Designing a minibinder for a Holdemanella winged helix-turn-helix protein

The starting design is an 83-residue minibinder that rests its third and fourth helices against a winged helix-turn-helix domain-containing protein from Holdemanella. No experimental measurements enter here: the structures and the effects on binding are all computed predictions.

Target sequence: MLKENIVDDSYLQFQDILLNKKEETLSCKNIKYQLSKYECSILSLLIRSELNTVPIWLVIEKVWQNMVDVDVKTVSLYISYVNRKLKALDSKAYIKFDEENIELCVNI

Starting binder sequence: MTLRERLEKLSVEQLVKLLKIMSGYAEPPENMAGLKAIEKGNYSKENLIIELENLSEYIVAEGEYSAEEVEEIFAEIIEELLQ

Co-folded model of the target and the binder:
Amino acid sequence: MLKENIVDDSYLQFQDILLNKKEETLSCKNIKYQLSKYECSILSLLIRSELNTVPIWLVIEKVWQNMVDVDVKTVSLYISYVNRKLKALDSKAYIKFDEENIELCVNI
Amino acid sequence: MTLRERLEKLSVEQLVKLLKIMSGYAEPPENMAGLKAIEKGNYSKENLIIELENLSEYIVAEGEYSAEEVEEIFAEIIEELLQ
């Protein structure tokens, strides 16, 4: 805590996971995994979004800035990467891939 | 034998070497978390295996190599590392 008048939003929490946006790391139960830039951006967008749900076209716009050759298949691939890490962390969280949306969900 | 089963036979040091080798089969995008983890010293055997599984899928997705070709490349290099 070096500057008290600076809003520090480096950390985002959802249920049992903690996302560190500065380090680009995902933590659960004292286990920490490194994330790629796009994996980190996807989780950040989901955690900050209303109902933790984001339409796929918005994911492509916000995460890839509408980069050429990025499509639904690209998003699906990175969602699978994040879900593999969530499962390995034994988190209750997972990302549901809907035909038009992605949603950060919790298993009971 | 699955890719995961082959990877589990390797030591952490061998997994680091494999990750560096296999990263050369993909363009070096900023989203390759495994190389970042190695650089920062923030990895375990399980993290390295997950990163290698993701890299395998990424190499196939780039389209230069088929899934079968990527599997053969991994198997060959893993066998060399185990000698």

Binder helix 3 lies along the target's Q34, L35 and S36 and reaches E23 and E24. Binder helix 4 covers the target's Y33 and a helical stretch bearing Y81, R84 and K85. In a binder loop, E30 forms a salt bridge with target K37. Every mutation below is in the binder, and each mutant is built from and compared with the running best, initially the starting design.

1. What happens with K36->E and A61->S? In helix 3, K36 forms a salt bridge with target E24 and lies against Q34, while A61 in helix 4 just grazes target L77. The pair is expected to reduce affinity greatly, and no reliable bound structure emerges. A glutamate facing E24 would turn attraction into repulsion, although the serine may also contribute.

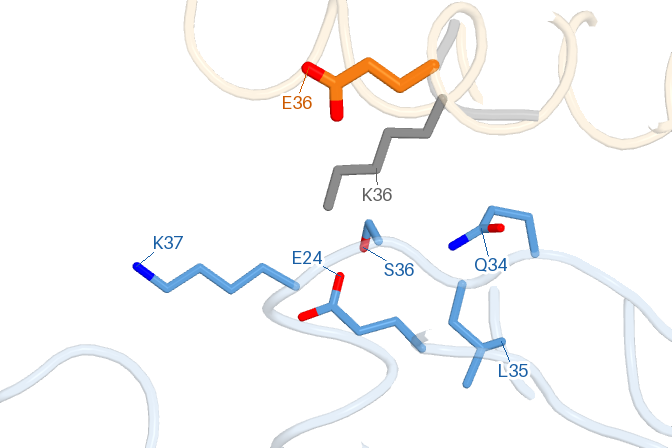
K36->E is overlaid on the earlier pose near target E24, Q34 and L35, with the old side chain gray, the new one orange and target residues blue. Dashes in these pictures mark polar contacts in a single prediction; the discussion ignores those that don't recur across predictions.

2. How does the binder fare with K36->S and A37->I? Both helix 3 residues rest on target Q34, and K36 also pairs with E24. This mutant is expected to reduce affinity. The binder shifts, and neither new residue keeps a lasting contact. Serine cannot supply the salt bridge, and isoleucine may crowd the space beside Q34, but the two effects cannot be separated here.

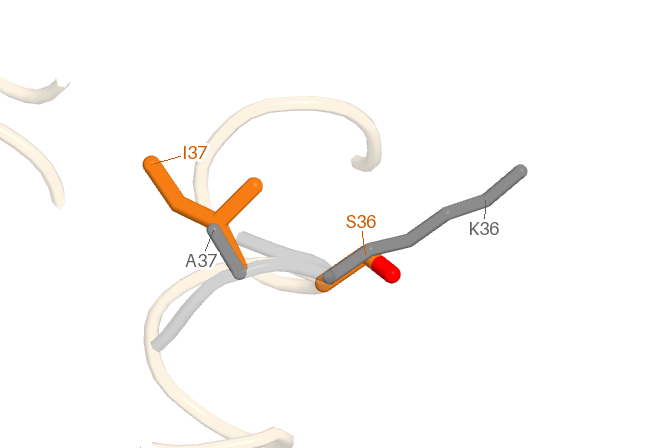
A close-up shows K36->S and A37->I on the binder alone.

3. What follows from N31->K and E57->Q? The loop residue N31 brushes target S36 and K37, and E57 in helix 4 makes a salt bridge with target R84. A large reduction in affinity is expected. The binder moves, leaving both positions without stable partners. Glutamine lacks the charge that attracts R84, and a lysine near target K37 could be repelled, so either change may be responsible.

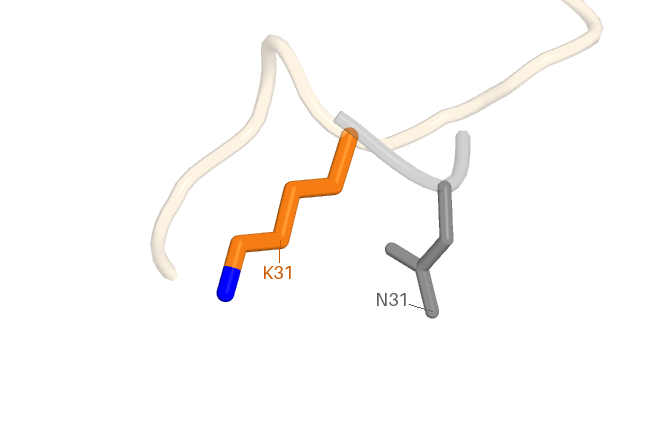
A close-up shows N31->K on the binder alone.

4. What do N54->L and E57->R do to helix 4? N54 lies against target Y81 and hydrogen bonds with both Y81 and R84, while E57 pairs with R84. Together they are expected to reduce affinity. Both positions disengage in a shifted pose, where binder E76 meets target Y81 and binder Q83 hydrogen bonds to target Y38. These contacts apparently cannot make up for removing two polar partners of R84, one of them replaced by a like charge.

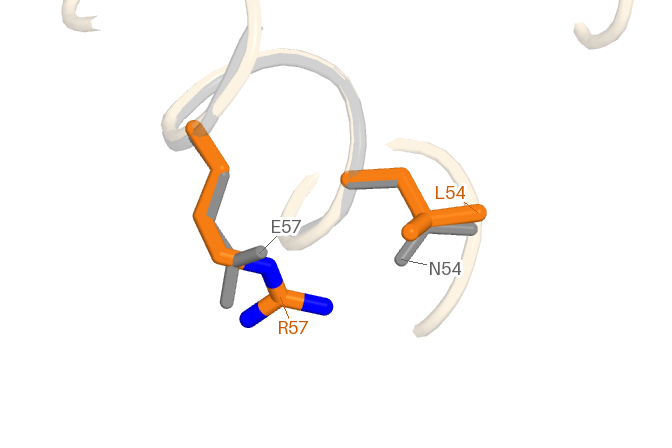
A close-up shows N54->L and E57->R on the binder alone.

5. What comes of M32->L and A33->G? M32, in the loop before helix 3, has no consistent target contact, and A33 sits against target L35 and S36. This mutant is expected to enhance affinity greatly and becomes the running best. L32 now rests on target Y81, while G33 only skims Q34, L35 and S36. Binder Y58 also settles against Y81, and hydrogen bonds involving backbone atoms link binder N31 to target Y78 and binder K36 to target L35. Leucine offers the tyrosine ring a hydrophobic partner and glycine may allow a closer approach, though neither can be credited alone.

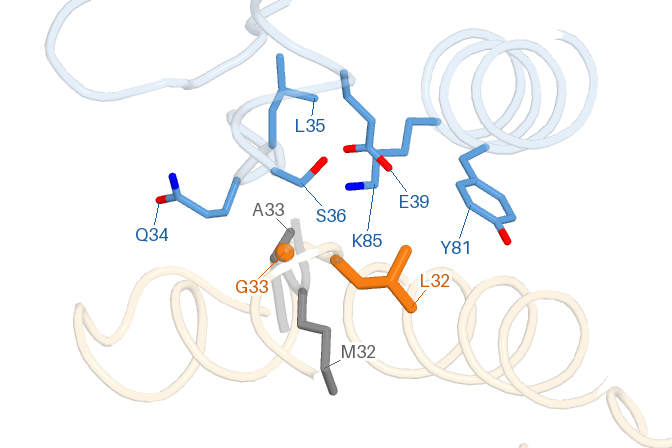
A33->G and M32->L appear with target Q34, L35, S36 and Y81.

6. How does G33->Y compare? The glycine in helix 3 makes only glancing contact with target Q34, L35 and S36. Tyrosine is expected to reduce affinity sharply, and the complex cannot be modelled with confidence. The likely reason is that the binder backbone passes too near this target segment to leave room for a ring.

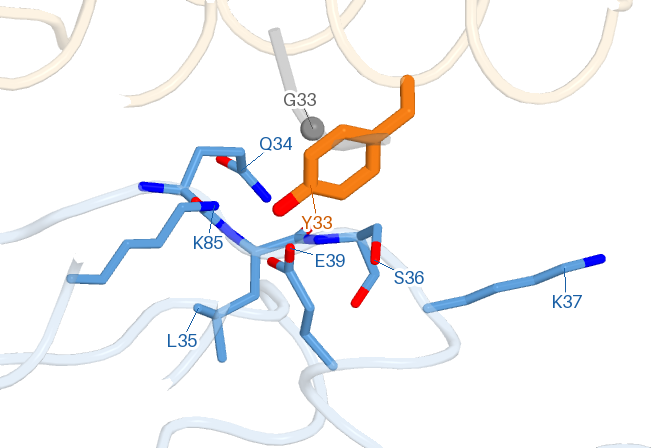
G33->Y is overlaid on the earlier pose beside target Q34, L35 and S36.

7. What is the effect of E53->D with E57->Q? In the running best, both helix 4 glutamates form salt bridges with target R84, and E53 also lies along its side chain. Affinity is expected to fall steeply. The binder adopts a different pose in which neither replacement holds on to the target. Aspartate keeps the charge with less reach, and glutamine keeps the reach without the charge, so R84 may need both properties from its partners.

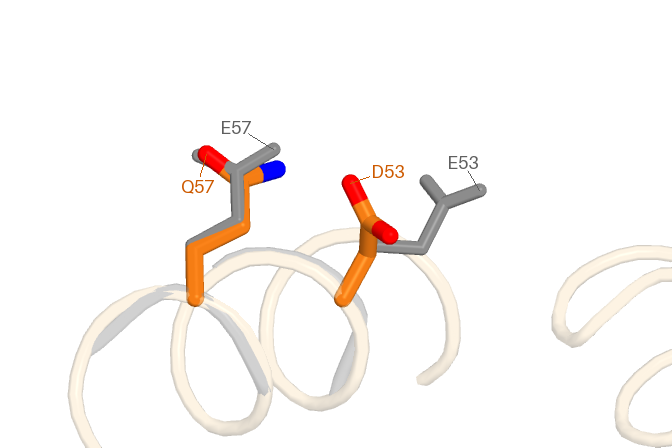
A close-up shows E57->Q and E53->D on the binder alone.

8. And if E53->D comes with E57->M? The residues replaced are the same two glutamates that pair with target R84. Here too the mutations are expected to reduce affinity greatly, and no dependable pose is found. Methionine is long but uncharged, so it cannot replace a salt bridge. Because this mutant and the previous one share the aspartate, the cost of each position remains unresolved.

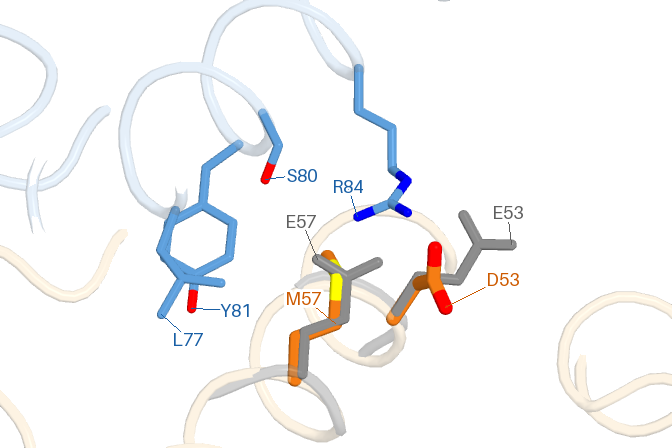
E57->M and E53->D are overlaid on the earlier pose near target L77, S80, Y81 and R84.

9. Where do A26->I and I50->V lead? A26 is a loop residue with no regular target contact, and I50 in helix 4 nestles against target R84, K85 and A88. The mutant is expected to enhance affinity, so both mutations join the running best. I26 stays free of the target, and V50 keeps R84 and K85 while releasing A88. Binder N42 gains a hydrogen bond to target Q34, and binder Y58 reaches target Y78. However, binder N31 loses a hydrogen bond to target S36, and binder E51 nears the like-charged target E39. Valine may let the helix sit more snugly, but an indirect effect of I26 is also possible.

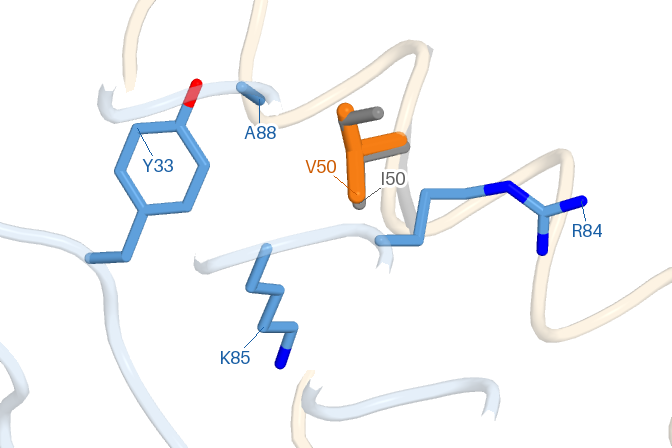
I50->V appears with target Y33, R84, K85 and A88.

10. What does G33->E do? The glycine still lies lightly against target Q34, L35 and S36. The expected result is a large reduction in affinity, with no trustworthy pose. Glutamate differs chemically from tyrosine yet fares similarly, which suggests that their shared problem is the space they take up.

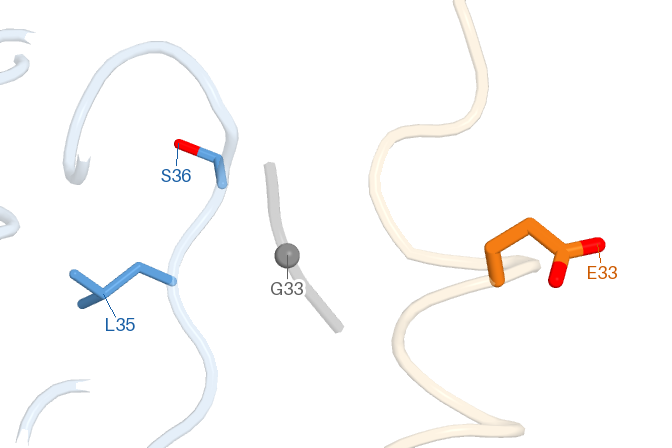
G33->E is overlaid on the earlier pose beside target L35 and S36.

11. What about K36->S on its own? The lysine now pairs with target E24, lies against Q34 and hydrogen bonds to the L35 backbone. Serine is expected to reduce affinity severely, and the binder can no longer be placed reliably. This single mutation isolates the lysine's importance, which probably comes from a long side chain that crosses Q34 and brings a positive charge to E24.

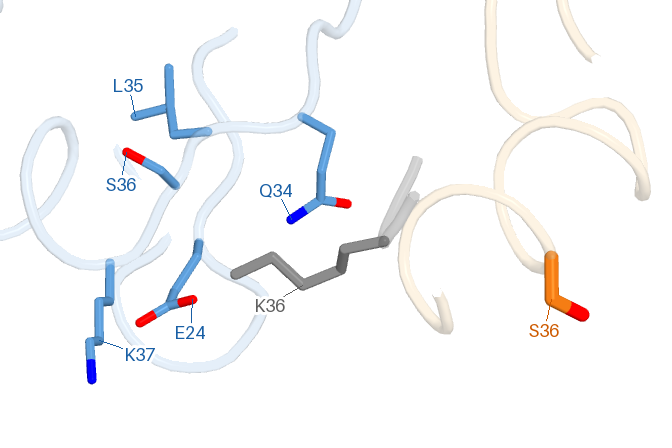
K36->S is overlaid on the earlier pose near target E24, Q34 and L35.

12. How does N47->Y play out? N47, in helix 4, rests against target Y33. The mutation is expected to enhance affinity and is carried forward in the running best. Y47 covers both Y33 and Q34 of the target, and this broader aromatic contact plausibly explains the gain. Binder K40 adds a hydrogen bond to target Q34, and binder E51 leans on target K85. The hydrogen bonds from binder K36 to target L35 and from binder N42 to target Q34 disappear, so neither seems essential.

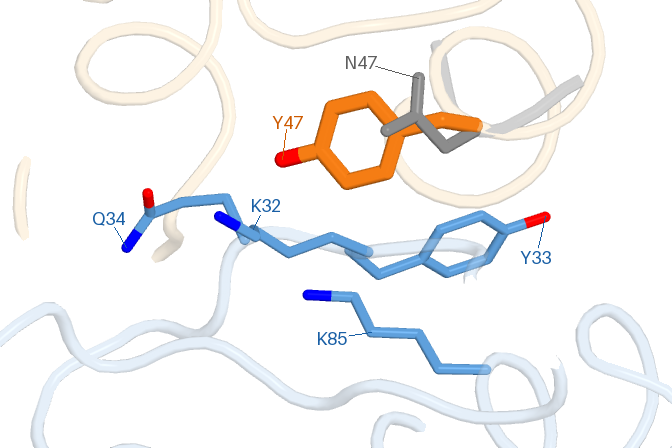
N47->Y appears with target K32, Y33, Q34 and K85.

13. What does V50->Y bring to helix 4? The valine sits against target R84 and K85. This tyrosine is expected to reduce affinity substantially. It touches R84 and A88 but leaves K85. Binder N54 gains packing against R84, while binder E53 loses it, and binder E51 draws away from both target E39 and its packing on K85. The ring seems too large for a site that accommodates isoleucine or valine, and probably displaces its neighbours.

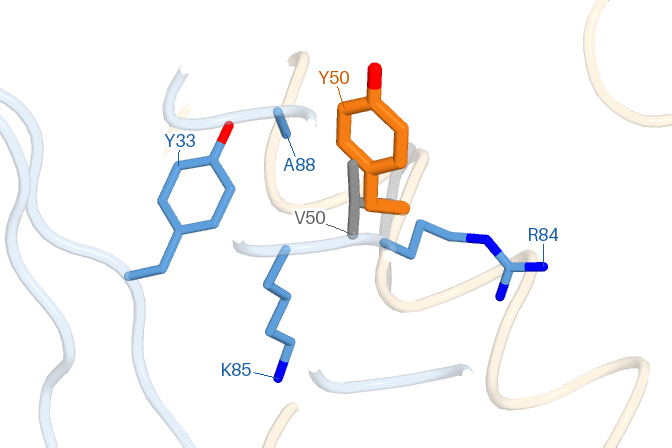
V50->Y appears with target Y33, R84, K85 and A88.

14. What results from L32->Q and E53->K? The loop leucine rests on target Y81, and E53 lies along target R84 and forms a salt bridge with it. Much weaker affinity is expected, and no convincing complex forms in the model. Glutamine makes a hydrophobic contact polar, and lysine sets a positive charge against arginine. Either could account for the loss.

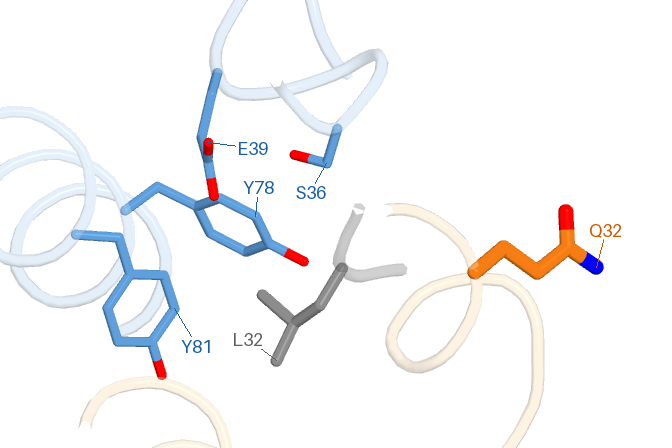
L32->Q is overlaid on the earlier pose near target S36, E39, Y78 and Y81.

15. How do G33->H and N42->E fare together? G33 skims target Q34, L35 and S36, and N42, in the loop after helix 3, grazes target K32. They are expected to reduce affinity. H33 finds no lasting partner, while E42 forms a salt bridge with target K32 but also approaches the negative E23. Binder N31, L32 and K40 lose their contacts with target Y78, Y81 and the E23 backbone, respectively. Histidine may push this part of the binder away, in keeping with the other large residues at 33, though the share due to E42 is unknown.

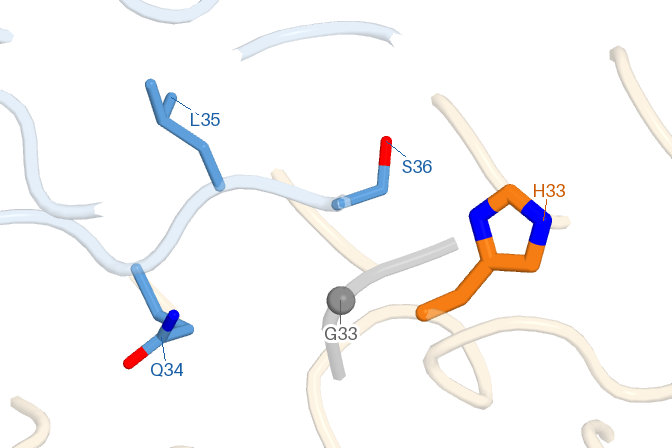
G33->H appears with target Q34, L35 and S36.

16. What happens with K40->E? This helix 3 lysine hydrogen bonds to target Q34 and the backbone of target E23. Affinity is expected to remain about the same, and the running best keeps its lysine. E40 only brushes Q34, and binder E51 loses its packing on target K85. Binder K36 takes over the hydrogen bond to the E23 backbone, which may explain why the charge reversal is tolerated.

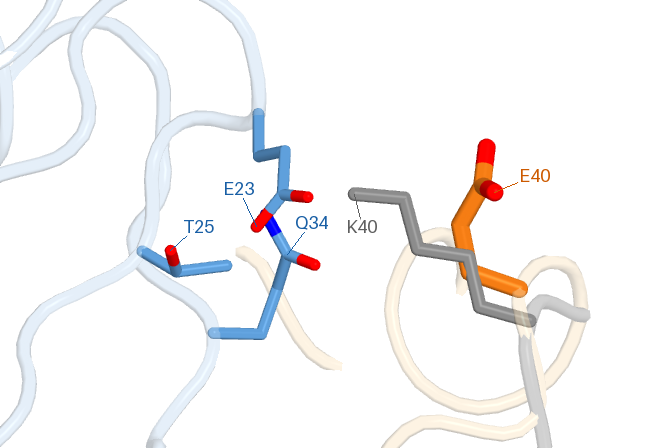
K40->E appears with target E23, T25 and Q34.

The best design overall is the mutant from trial 12, which carries A26->I, M32->L, A33->G, N47->Y and I50->V. Its interface is modelled with confidence, and the five mutations together are expected to enhance affinity greatly over the starting design.

Best binder sequence: MTLRERLEKLSVEQLVKLLKIMSGYIEPPENLGGLKAIEKGNYSKEYLIVELENLSEYIVAEGEYSAEEVEEIFAEIIEELLQ

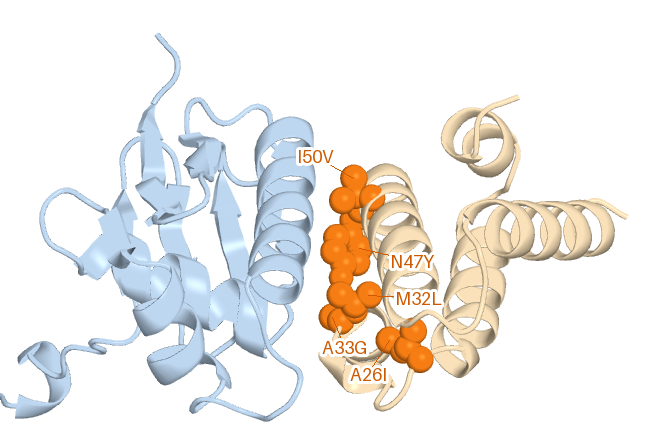
The whole final complex shows the target in pale blue, the binder in pale orange and the side chains that differ from the start as orange spheres.

For this target, the predictions favor well-placed charges around a closely fitting surface. Binder position 36 calls for a long, positive side chain, such as lysine, to reach target E24. Target R84 is best met by glutamates at binder positions 53 and 57 and a hydrogen-bonding asparagine at 54, although these were only changed in paired mutations. Binder E51 supplies a further salt bridge to target K85.

The favored packing comes from tyrosine at binder position 47 against target Y33 and Q34, leucine at 32 and tyrosine at 58 around target Y81, and a compact hydrophobic residue such as valine at 50. Position 33 appears to need a very small residue, with glycine present in the best design, whereas position 40 tolerates either charge. The predictions argue against bulk at 33 or 50, against a short or acidic residue at 36, and against shortening, neutralizing or reversing the charged side chains that face target R84.